The target is the phosphatase YidA from Exiguobacterium, possibly just one domain of it: MSRYLIAVDLDGTLLRDDKTISDRNIRALQAAREAGHEVMIATGRPQRHSIMYYEQLGLTTPLINFNGALVHHPKDTSYAVTHRPIPLKTAHDIIEEVSETRAHNIVVEVTDHVYFHKDPQEFYSPYAERALSVTSGDLLKHLQEEPTSLLIHATKEHVDHVRSRLNKVHAEAVLNRQWRMPEHMIEVMSQNTSKALGLRAVSKHLNINRKNIIAFGDEENDLEMLDYVGTGVAMGNAISQLKAVANEVTASNMDDGIAIYLEEKLGIKA

The starting binder is a nanobody: DVQLVESGGGLVQPGGSLRLSCAASESIIRGSILAWYRQGPGEQRELVAVIGLLGSTKYADSVKGRFTISRDNAKNMVYLLMSNLRPEDTAVYYCNRLTGTPWGQGTQVTVSS

Structure prediction before any mutation:
């Protein structure tokens, strides 16, 4: 049996809704590693919100954070870090334009350093958890490093206008995705950022052909990854668009879909 | 501003062929998984064909073997070649990214004897 790279998303995929990994998934992923396969995480989350799962699984692979905008190795400082930030001028232009729409807030991340355009209300406290630093106030003044991501919490009235501006004026430098939850949250990343691009770099590093990559996901930010890999597996809870691109569909994140797939298709015994 | 312009629809007899075109901005085409959808009278919009970044294709069962989706990234174009058309293929056809908002005006395909 060929050596596989098994890439898993976190939210809605590896993680149950309570943000834990089931014992069955842990055992299945461990058994896959014992069989000689590699396991890795590809997530939209920053390192500070993903590293506990990396450690829980005992991983020794590179980690994809921020949907591919940051690819690094938590355990190997010799691994060449890839960081694809938004150009500072572009970030400032976007912040200035969005500020004129009276957005609820703008959250900026420079890896694990967090900035809020306005003093954050309790609603935003999860974004600051485990941050290396938190700065609040006028981002045109305080943001002096190229950010990994911008999160724009637009009003219902202006969300479509903001997205239109991003797609029309800034499209050469950034891409954007609107989250389903919280509503009207627009995630902005550097252009040509995807989990698929991050995974290509990691698979080259591990000397594993893309035909031997199995990837699991559930949401829009997983589309490129599941299209790219030899075996894209959509979770049972995945959006219909991801299921349309995937090679296979497994059970939901709440029903141990990763373990079920690995046990059935790779003969992994957990 | 997302711009998607579908064209190439028309009136055709059963068994005939049409080629639909979709012009889109480079930012939509590059890096996106692209699709054609259709919406018949009084029906919900349904996915017809999908084309991935590396050219992989998937089709709804109702059109498999008769329709071919393709993309030309250099020209920022997506195409749907429809052959052996049937009356039930009558619909407004739309292209989009697979995550699909906003929509273009679509192009009407009418298959009637």

Residues are numbered sequentially along each chain, not by an antibody scheme. Every structure and outcome here comes from computational prediction, and nothing has been measured at the bench.

The site is mostly helical, with the target's hydrophobic L223 and V245 among its acidic E220, E224 and D227. From the binder's CDR1, I33 rests against L223, D227 and V245. In CDR2, the backbone of L53 and the serine S56 both hydrogen-bond to the target's D227, while L53, L54 and K58 lean on its E224, R210 and V245, respectively. In CDR3, L98 meets the target's Q241 and T99 its E220, and the framework residue D1 touches the target's K168.

Each mutant carries two swaps in the binder and is compared with the incumbent, the best design so far.

## Mutant 1: G52A and L98N

What do G52A and L98N do to the starting design? They are predicted to diminish binding sharply, and the start remains the incumbent.

The binder's G52 only grazes the target's D227, and its L98 lies against Q241. The mutant cannot be placed reliably, so its contacts are unknown. An added methyl may crowd the loop beside D227, or a polar amide may be a poor substitute for leucine's hydrocarbon surface.

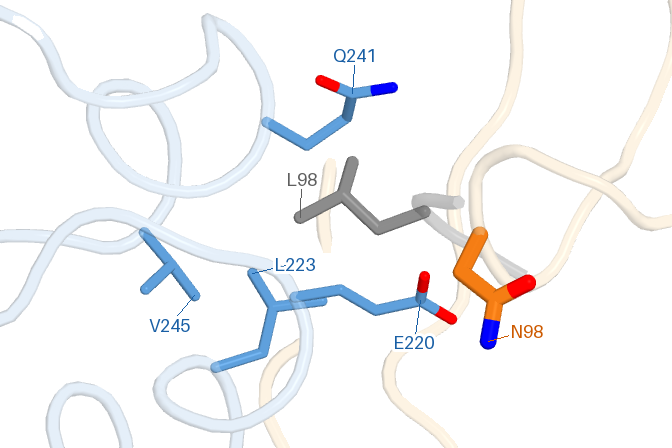
L98N laid onto the earlier design's pose near E220, L223, Q241 and V245, with the old side chain gray, the new one orange and target residues blue. Each close-up shows one of several predicted models, with close polar atoms joined by dashes; only those that persist from model to model count as bonds in the text.

## Mutant 2: G31K and L54R

How does the binder fare with G31K and L54R? Predicted binding is improved, and this mutant becomes the incumbent.

In CDR1, G31 has no steady partner, whereas K31 reaches far enough to hydrogen-bond to the target's N192. In CDR2, R54 keeps leucine's contact with the target's R210 and adds Y228. This brings two positive charges close together, but the new contacts may outweigh any repulsion. Neither swap can be credited alone.

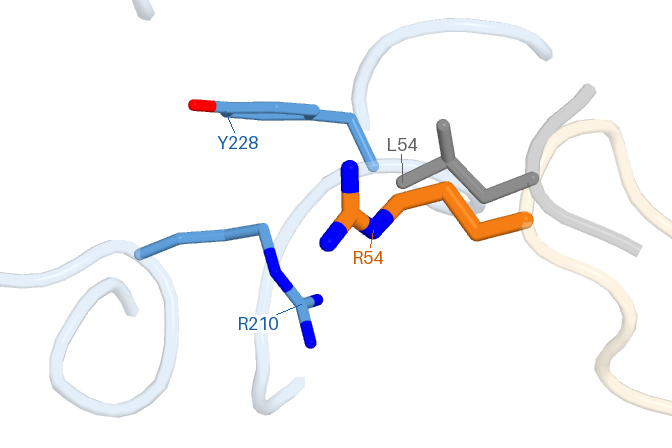
L54R beside the target's R210 and Y228.

## Mutant 3: I33L and L98M

What follows from I33L and L98M? The pair scores above the incumbent, and both swaps are carried forward.

L33 keeps isoleucine's contacts with the target's L223, D227 and V245 and also reaches E224. M98 still meets Q241 and now touches L223 too. Elsewhere, the binder's V2 gains a contact with the target's N167. Both swaps reshape a hydrophobic side chain, which plausibly gives a closer fit around L223.

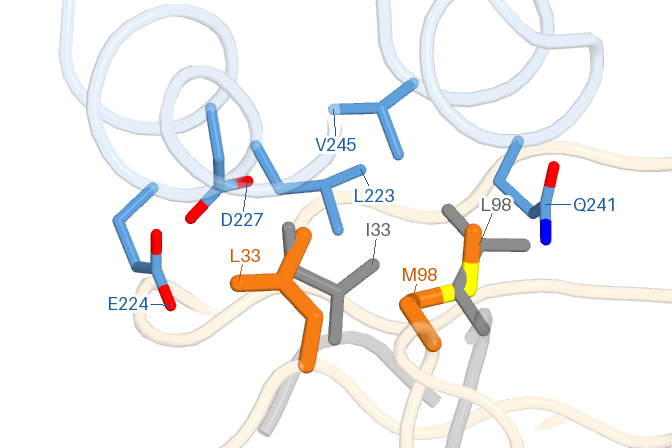
I33L and L98M among the target's L223, E224, D227, Q241 and V245.

## Mutant 4: R54K and M98Y

How do R54K and M98Y compare? Predicted binding is greatly reduced, and the incumbent stays.

The binder's R54 lies against the target's R210 and Y228, and M98 against L223 and Q241, but no trustworthy arrangement emerges for their replacements. Lysine keeps the charge while losing arginine's flat guanidinium group, which can lie well against neighboring side chains. Tyrosine's rigid ring may not fit where flexible methionine does.

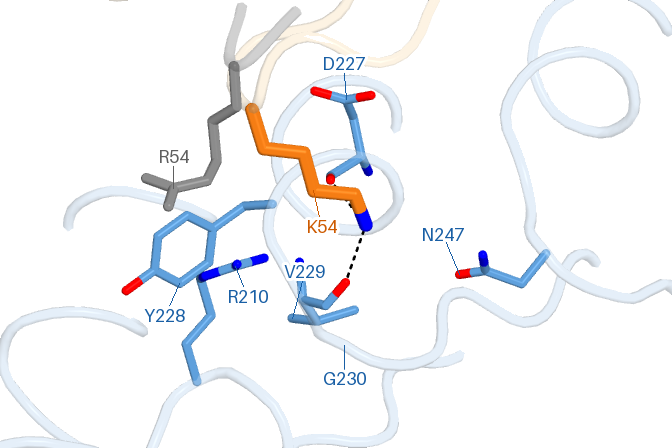
R54K near the target's R210, D227 and Y228.

## Mutant 5: K31L and K58R

What is the effect of K31L with K58R? The combination is computed to be strongly unfavorable and is dropped.

L31 still touches the target's N192, but its side chain cannot make lysine's hydrogen bond. In the incumbent, K58 hydrogen-bonds to the backbone of the target's V245; R58 keeps that bond and also rests against the residue. The binder's T99 meanwhile loses contact with E220. The losses at N192 and E220 may contribute, though they seem modest for so large a fall.

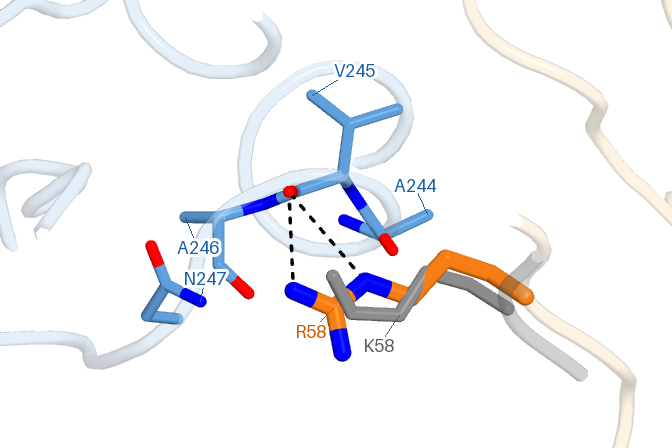
K58R beside the target's A244, V245, A246 and N247.

## Mutant 6: M98I and T101E

Where do M98I and T101E leave the design? They are predicted to boost binding, making this the new incumbent.

I98 touches the same target residues as methionine, L223 and Q241. E101, like the threonine before it, only brushes the target's R163. The contacts therefore do not explain the gain. Isoleucine's lower flexibility or a loose attraction between glutamate and R163 could help, but no salt bridge is seen.

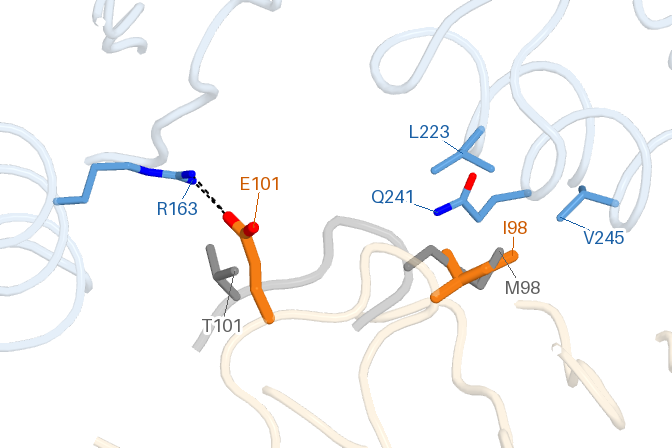
M98I and T101E with the target's R163, L223, Q241 and V245.

## Mutant 7: S56R and I98Q

What happens with S56R and I98Q? The mutant scores far below the incumbent and is set aside.

The binder's S56 hydrogen-bonds to the target's D227, and I98 sits against L223 and Q241. The new complex is too uncertain to read. Arginine could in principle pair with an aspartate, but it may be too long at such close range. Glutamine, like asparagine earlier, brings a polar amide to a position beside a target leucine.

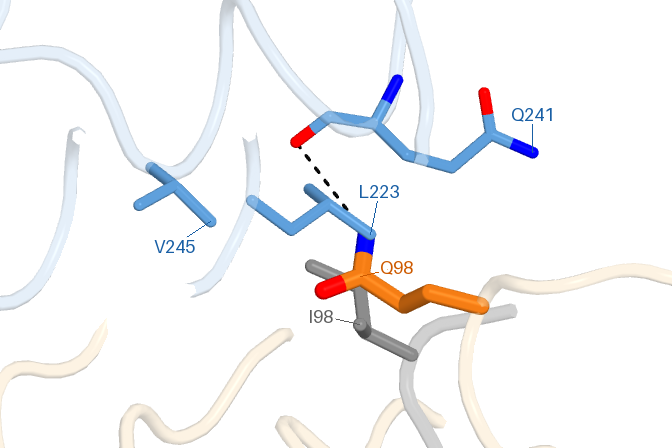
I98Q near the target's L223, Q241 and V245.

## Mutant 8: V50Y and G52S

How does CDR2 respond to V50Y and G52S? Predicted binding is much reduced, so neither swap is kept.

The binder's V50 makes only glancing contact with the target's V245, as G52 does with D227. Enlarging both yields no dependable binding geometry, suggesting that light contact need not mean spare room. Both alanine and serine at position 52 have now appeared in steep declines, so glycine's size or backbone freedom may matter, although each came with another swap.

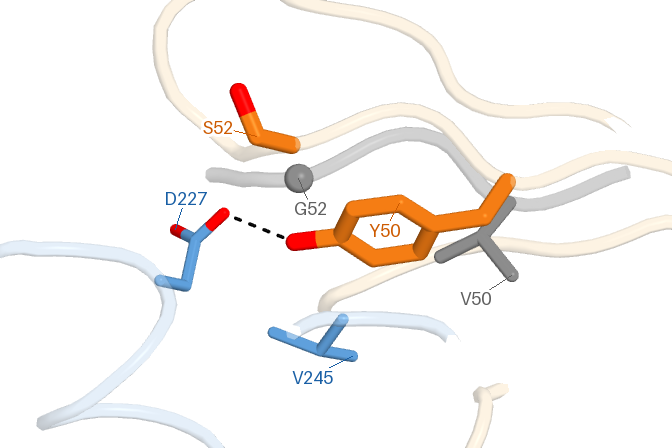
V50Y and G52S near the target's D227 and V245.

## Mutant 9: I98Y and E101H

What comes of I98Y and E101H? They are computed to be highly unfavorable, leaving the incumbent in place.

The swaps replace the binder's isoleucine against the target's L223 and Q241 and remove its negative charge near R163. The prediction does not settle on a convincing complex. Since E101 hardly engages the target and Y98 also features in mutant 4, the bulky ring is the likelier cause.

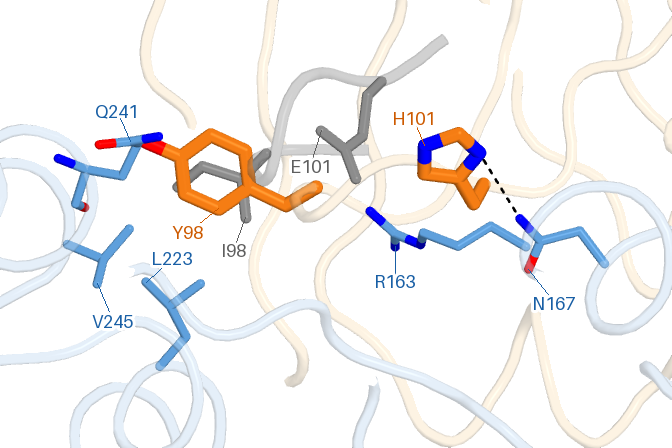
I98Y and E101H with the target's R163, N167, L223, Q241 and V245.

## Mutant 10: L53Y and K58Y

How do two CDR2 tyrosines, L53Y and K58Y, perform? This pair falls well below the incumbent in predicted binding and is discarded.

In the incumbent, L53's backbone hydrogen-bonds to the target's D227, and K58 bonds to the backbone of V245. The mutant's placement is unreliable. Tyrosine at 53 retains the backbone group but might shift the loop, while at 58 it lacks the flexible, charged tip that suits a backbone carbonyl.

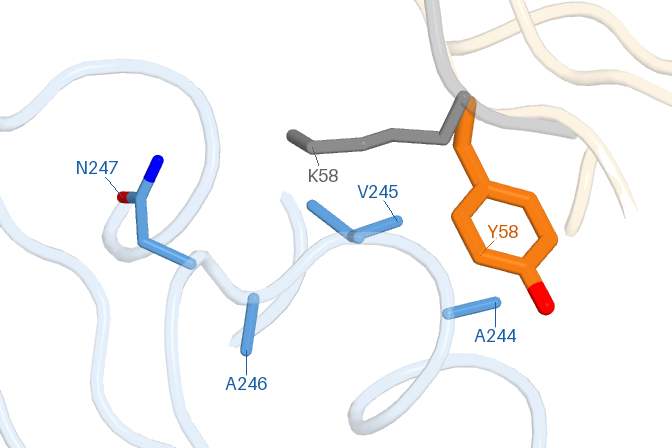
K58Y laid onto the earlier design's pose near the target's A244, V245, A246 and N247.

## Mutant 11: L33Y and I98T

What changes with L33Y and I98T? The swaps are predicted to diminish binding severely, and the incumbent holds.

The binder's L33 nestles among the target's L223, E224, D227 and V245, and I98 also covers L223. No credible model of the mutant complex results. Tyrosine may overfill the first spot, while threonine, though branched like isoleucine, offers less hydrophobic surface at the second.

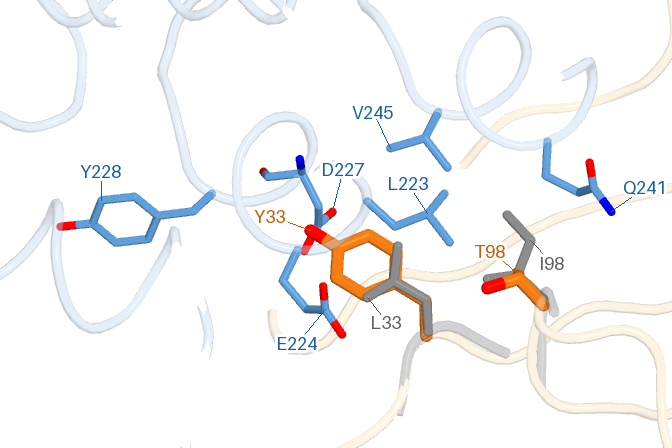
L33Y and I98T laid onto the earlier design's pose among the target's L223, E224, D227, Y228, Q241 and V245.

## Mutant 12: S56T and T99I

What do S56T and T99I bring? Predicted binding is improved, and the mutant takes over as incumbent.

T56 gives up serine's hydrogen bond and only skims the target's D227. I99 keeps threonine's contact with E220 and extends to L223 and Q241. The binder's K58 also gains a hydrogen bond to the backbone of the target's A246. Wider hydrophobic coverage from I99 is a plausible reason for the gain, though the swap is not tested alone. The bond from position 56 appears dispensable here.

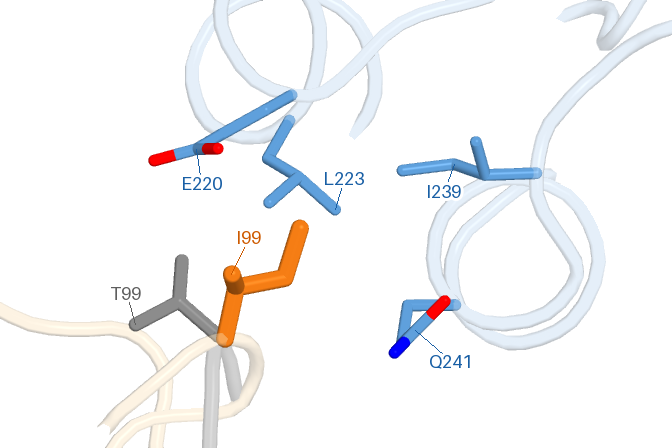
T99I among the target's E220, L223, I239 and Q241.

## Mutant 13: L33F and I98L

How does the interface take L33F and I98L? The mutant scores far below the incumbent and is not retained.

F33 still touches the target's L223, E224, D227 and V245, and L98 still touches L223 and Q241. The losses are in CDR2: L53's backbone no longer hydrogen-bonds to D227, nor K58 to the backbone of V245. Since leucine at 98 is compatible with the starting interface, the larger ring at 33 may be nudging CDR2 out of position. A swap can keep its own partners while its neighbors lose theirs.

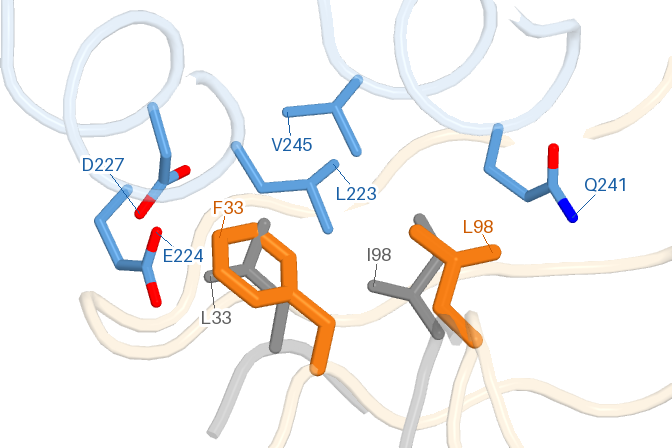
L33F and I98L among the target's L223, E224, D227, Q241 and V245.

## Mutant 14: I98Y and I99R

What results from I98Y and I99R in CDR3? Predicted binding is steeply reduced, and the incumbent stands.

Both binder isoleucines lie against the target's L223 and Q241, and I99 also meets E220. Their replacements leave the complex poorly defined. Arginine might pair with E220, but at the likely cost of hydrophobic contact. Y98 has accompanied a large drop each time, so this says little about R99 itself.

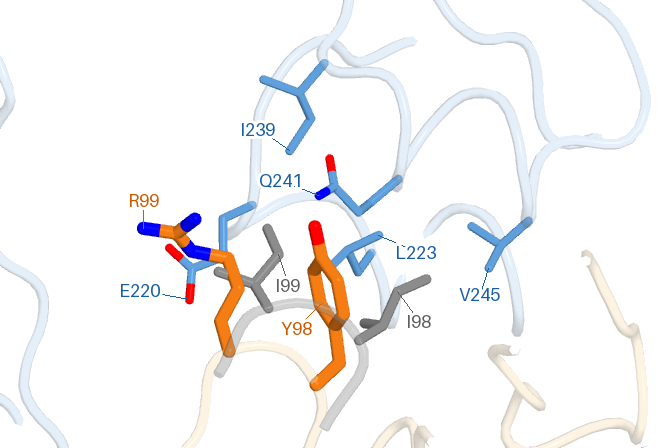
I98Y and I99R near the target's E220, L223, I239, Q241 and V245.

## Mutant 15: K58M and I99W

How do K58M and I99W work out? Together they are computed to be very unfavorable, and both are left behind.

The binder's K58 hydrogen-bonds to the backbone of the target's V245 and A246, and I99 fits against E220, L223 and Q241. The mutant has no well-supported position on the target. Methionine approaches lysine's length but cannot donate those bonds, and tryptophan may be too large for isoleucine's space.

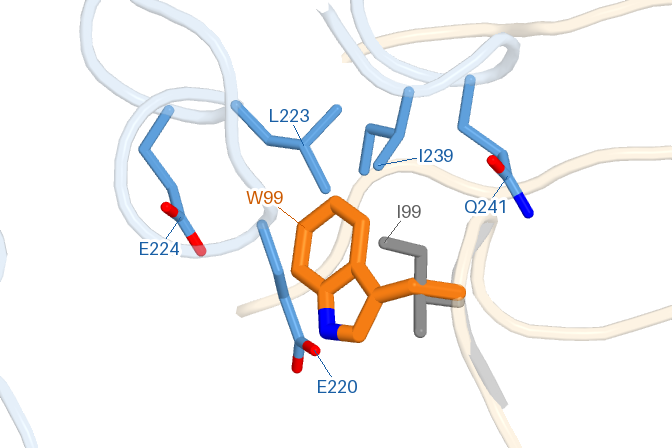
I99W laid onto the earlier design's pose near the target's E220, L223, E224, I239 and Q241.

## Mutant 16: I98Q and I99K

What is the outcome of I98Q and I99K? They are predicted to diminish binding greatly, so the incumbent is unchanged.

The binder loses both isoleucines that cover the target's L223 and Q241, and its placement becomes too doubtful to assign contacts. Glutamine and lysine could in principle bond to Q241 and E220, but burying their polar ends beside L223 probably costs more than such bonds return.

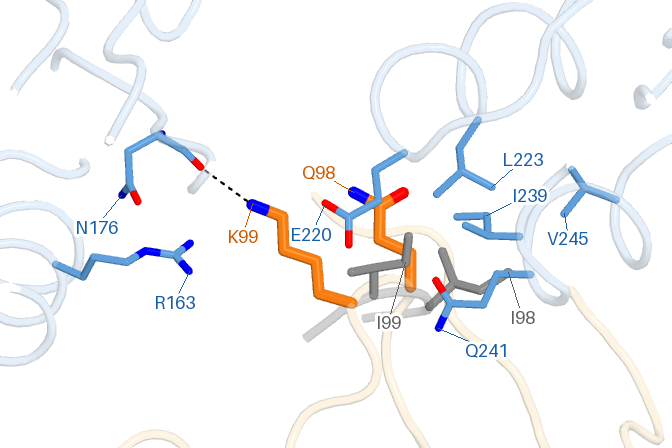
I98Q and I99K near the target's E220, L223, I239, Q241 and V245.

## What the target wants

The best design overall is mutant 12: DVQLVESGGGLVQPGGSLRLSCAASESIIRKSLLAWYRQGPGEQRELVAVIGLRGTTKYADSVKGRFTISRDNAKNMVYLLMSNLRPEDTAVYYCNRIIGEPWGQGTQVTVSS

It carries G31K, I33L, L54R, S56T, L98I, T99I and T101E. Its predicted binding is far above the start's, and its interface is modelled with confidence.

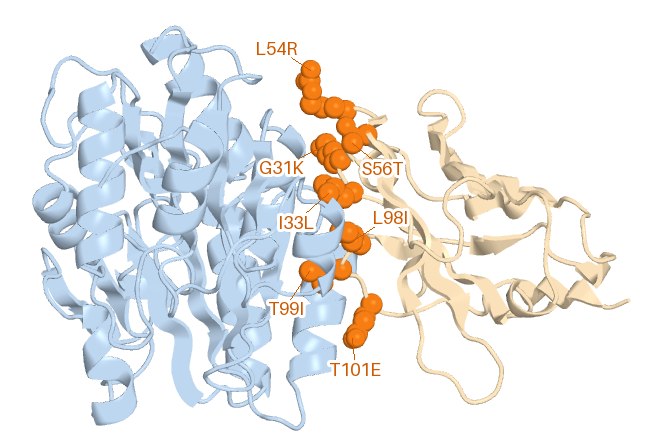
The whole final complex, with the target pale blue, the binder pale orange and side chains that differ from the start as orange spheres.

The predictions favor medium-sized aliphatic side chains around the target's L223: leucine at binder position 33 and isoleucine at 98 and 99. Around this core they favor hydrogen bonds from the binder's K31 to N192, from its L53 backbone to D227, and from its K58 to the backbone of V245 and A246. The binder's R54 rests against R210 and Y228 despite the like charge, and its D1 hydrogen-bonds to S164 and forms a salt bridge with K168. T56 and E101 are carried along with little direct contact.

The predictions disfavor aromatic rings at 33, 98 or 99, polar side chains at 98, and positive charges at 99, even with E220 nearby. They also argue against enlarging V50, G52, L53 or residue 56 much, and even small additions at G52 or any tested replacement of K58 accompany large drops. Because the swaps all come in pairs, these preferences are inferences, best supported at position 98, where the same pattern recurs with different partners.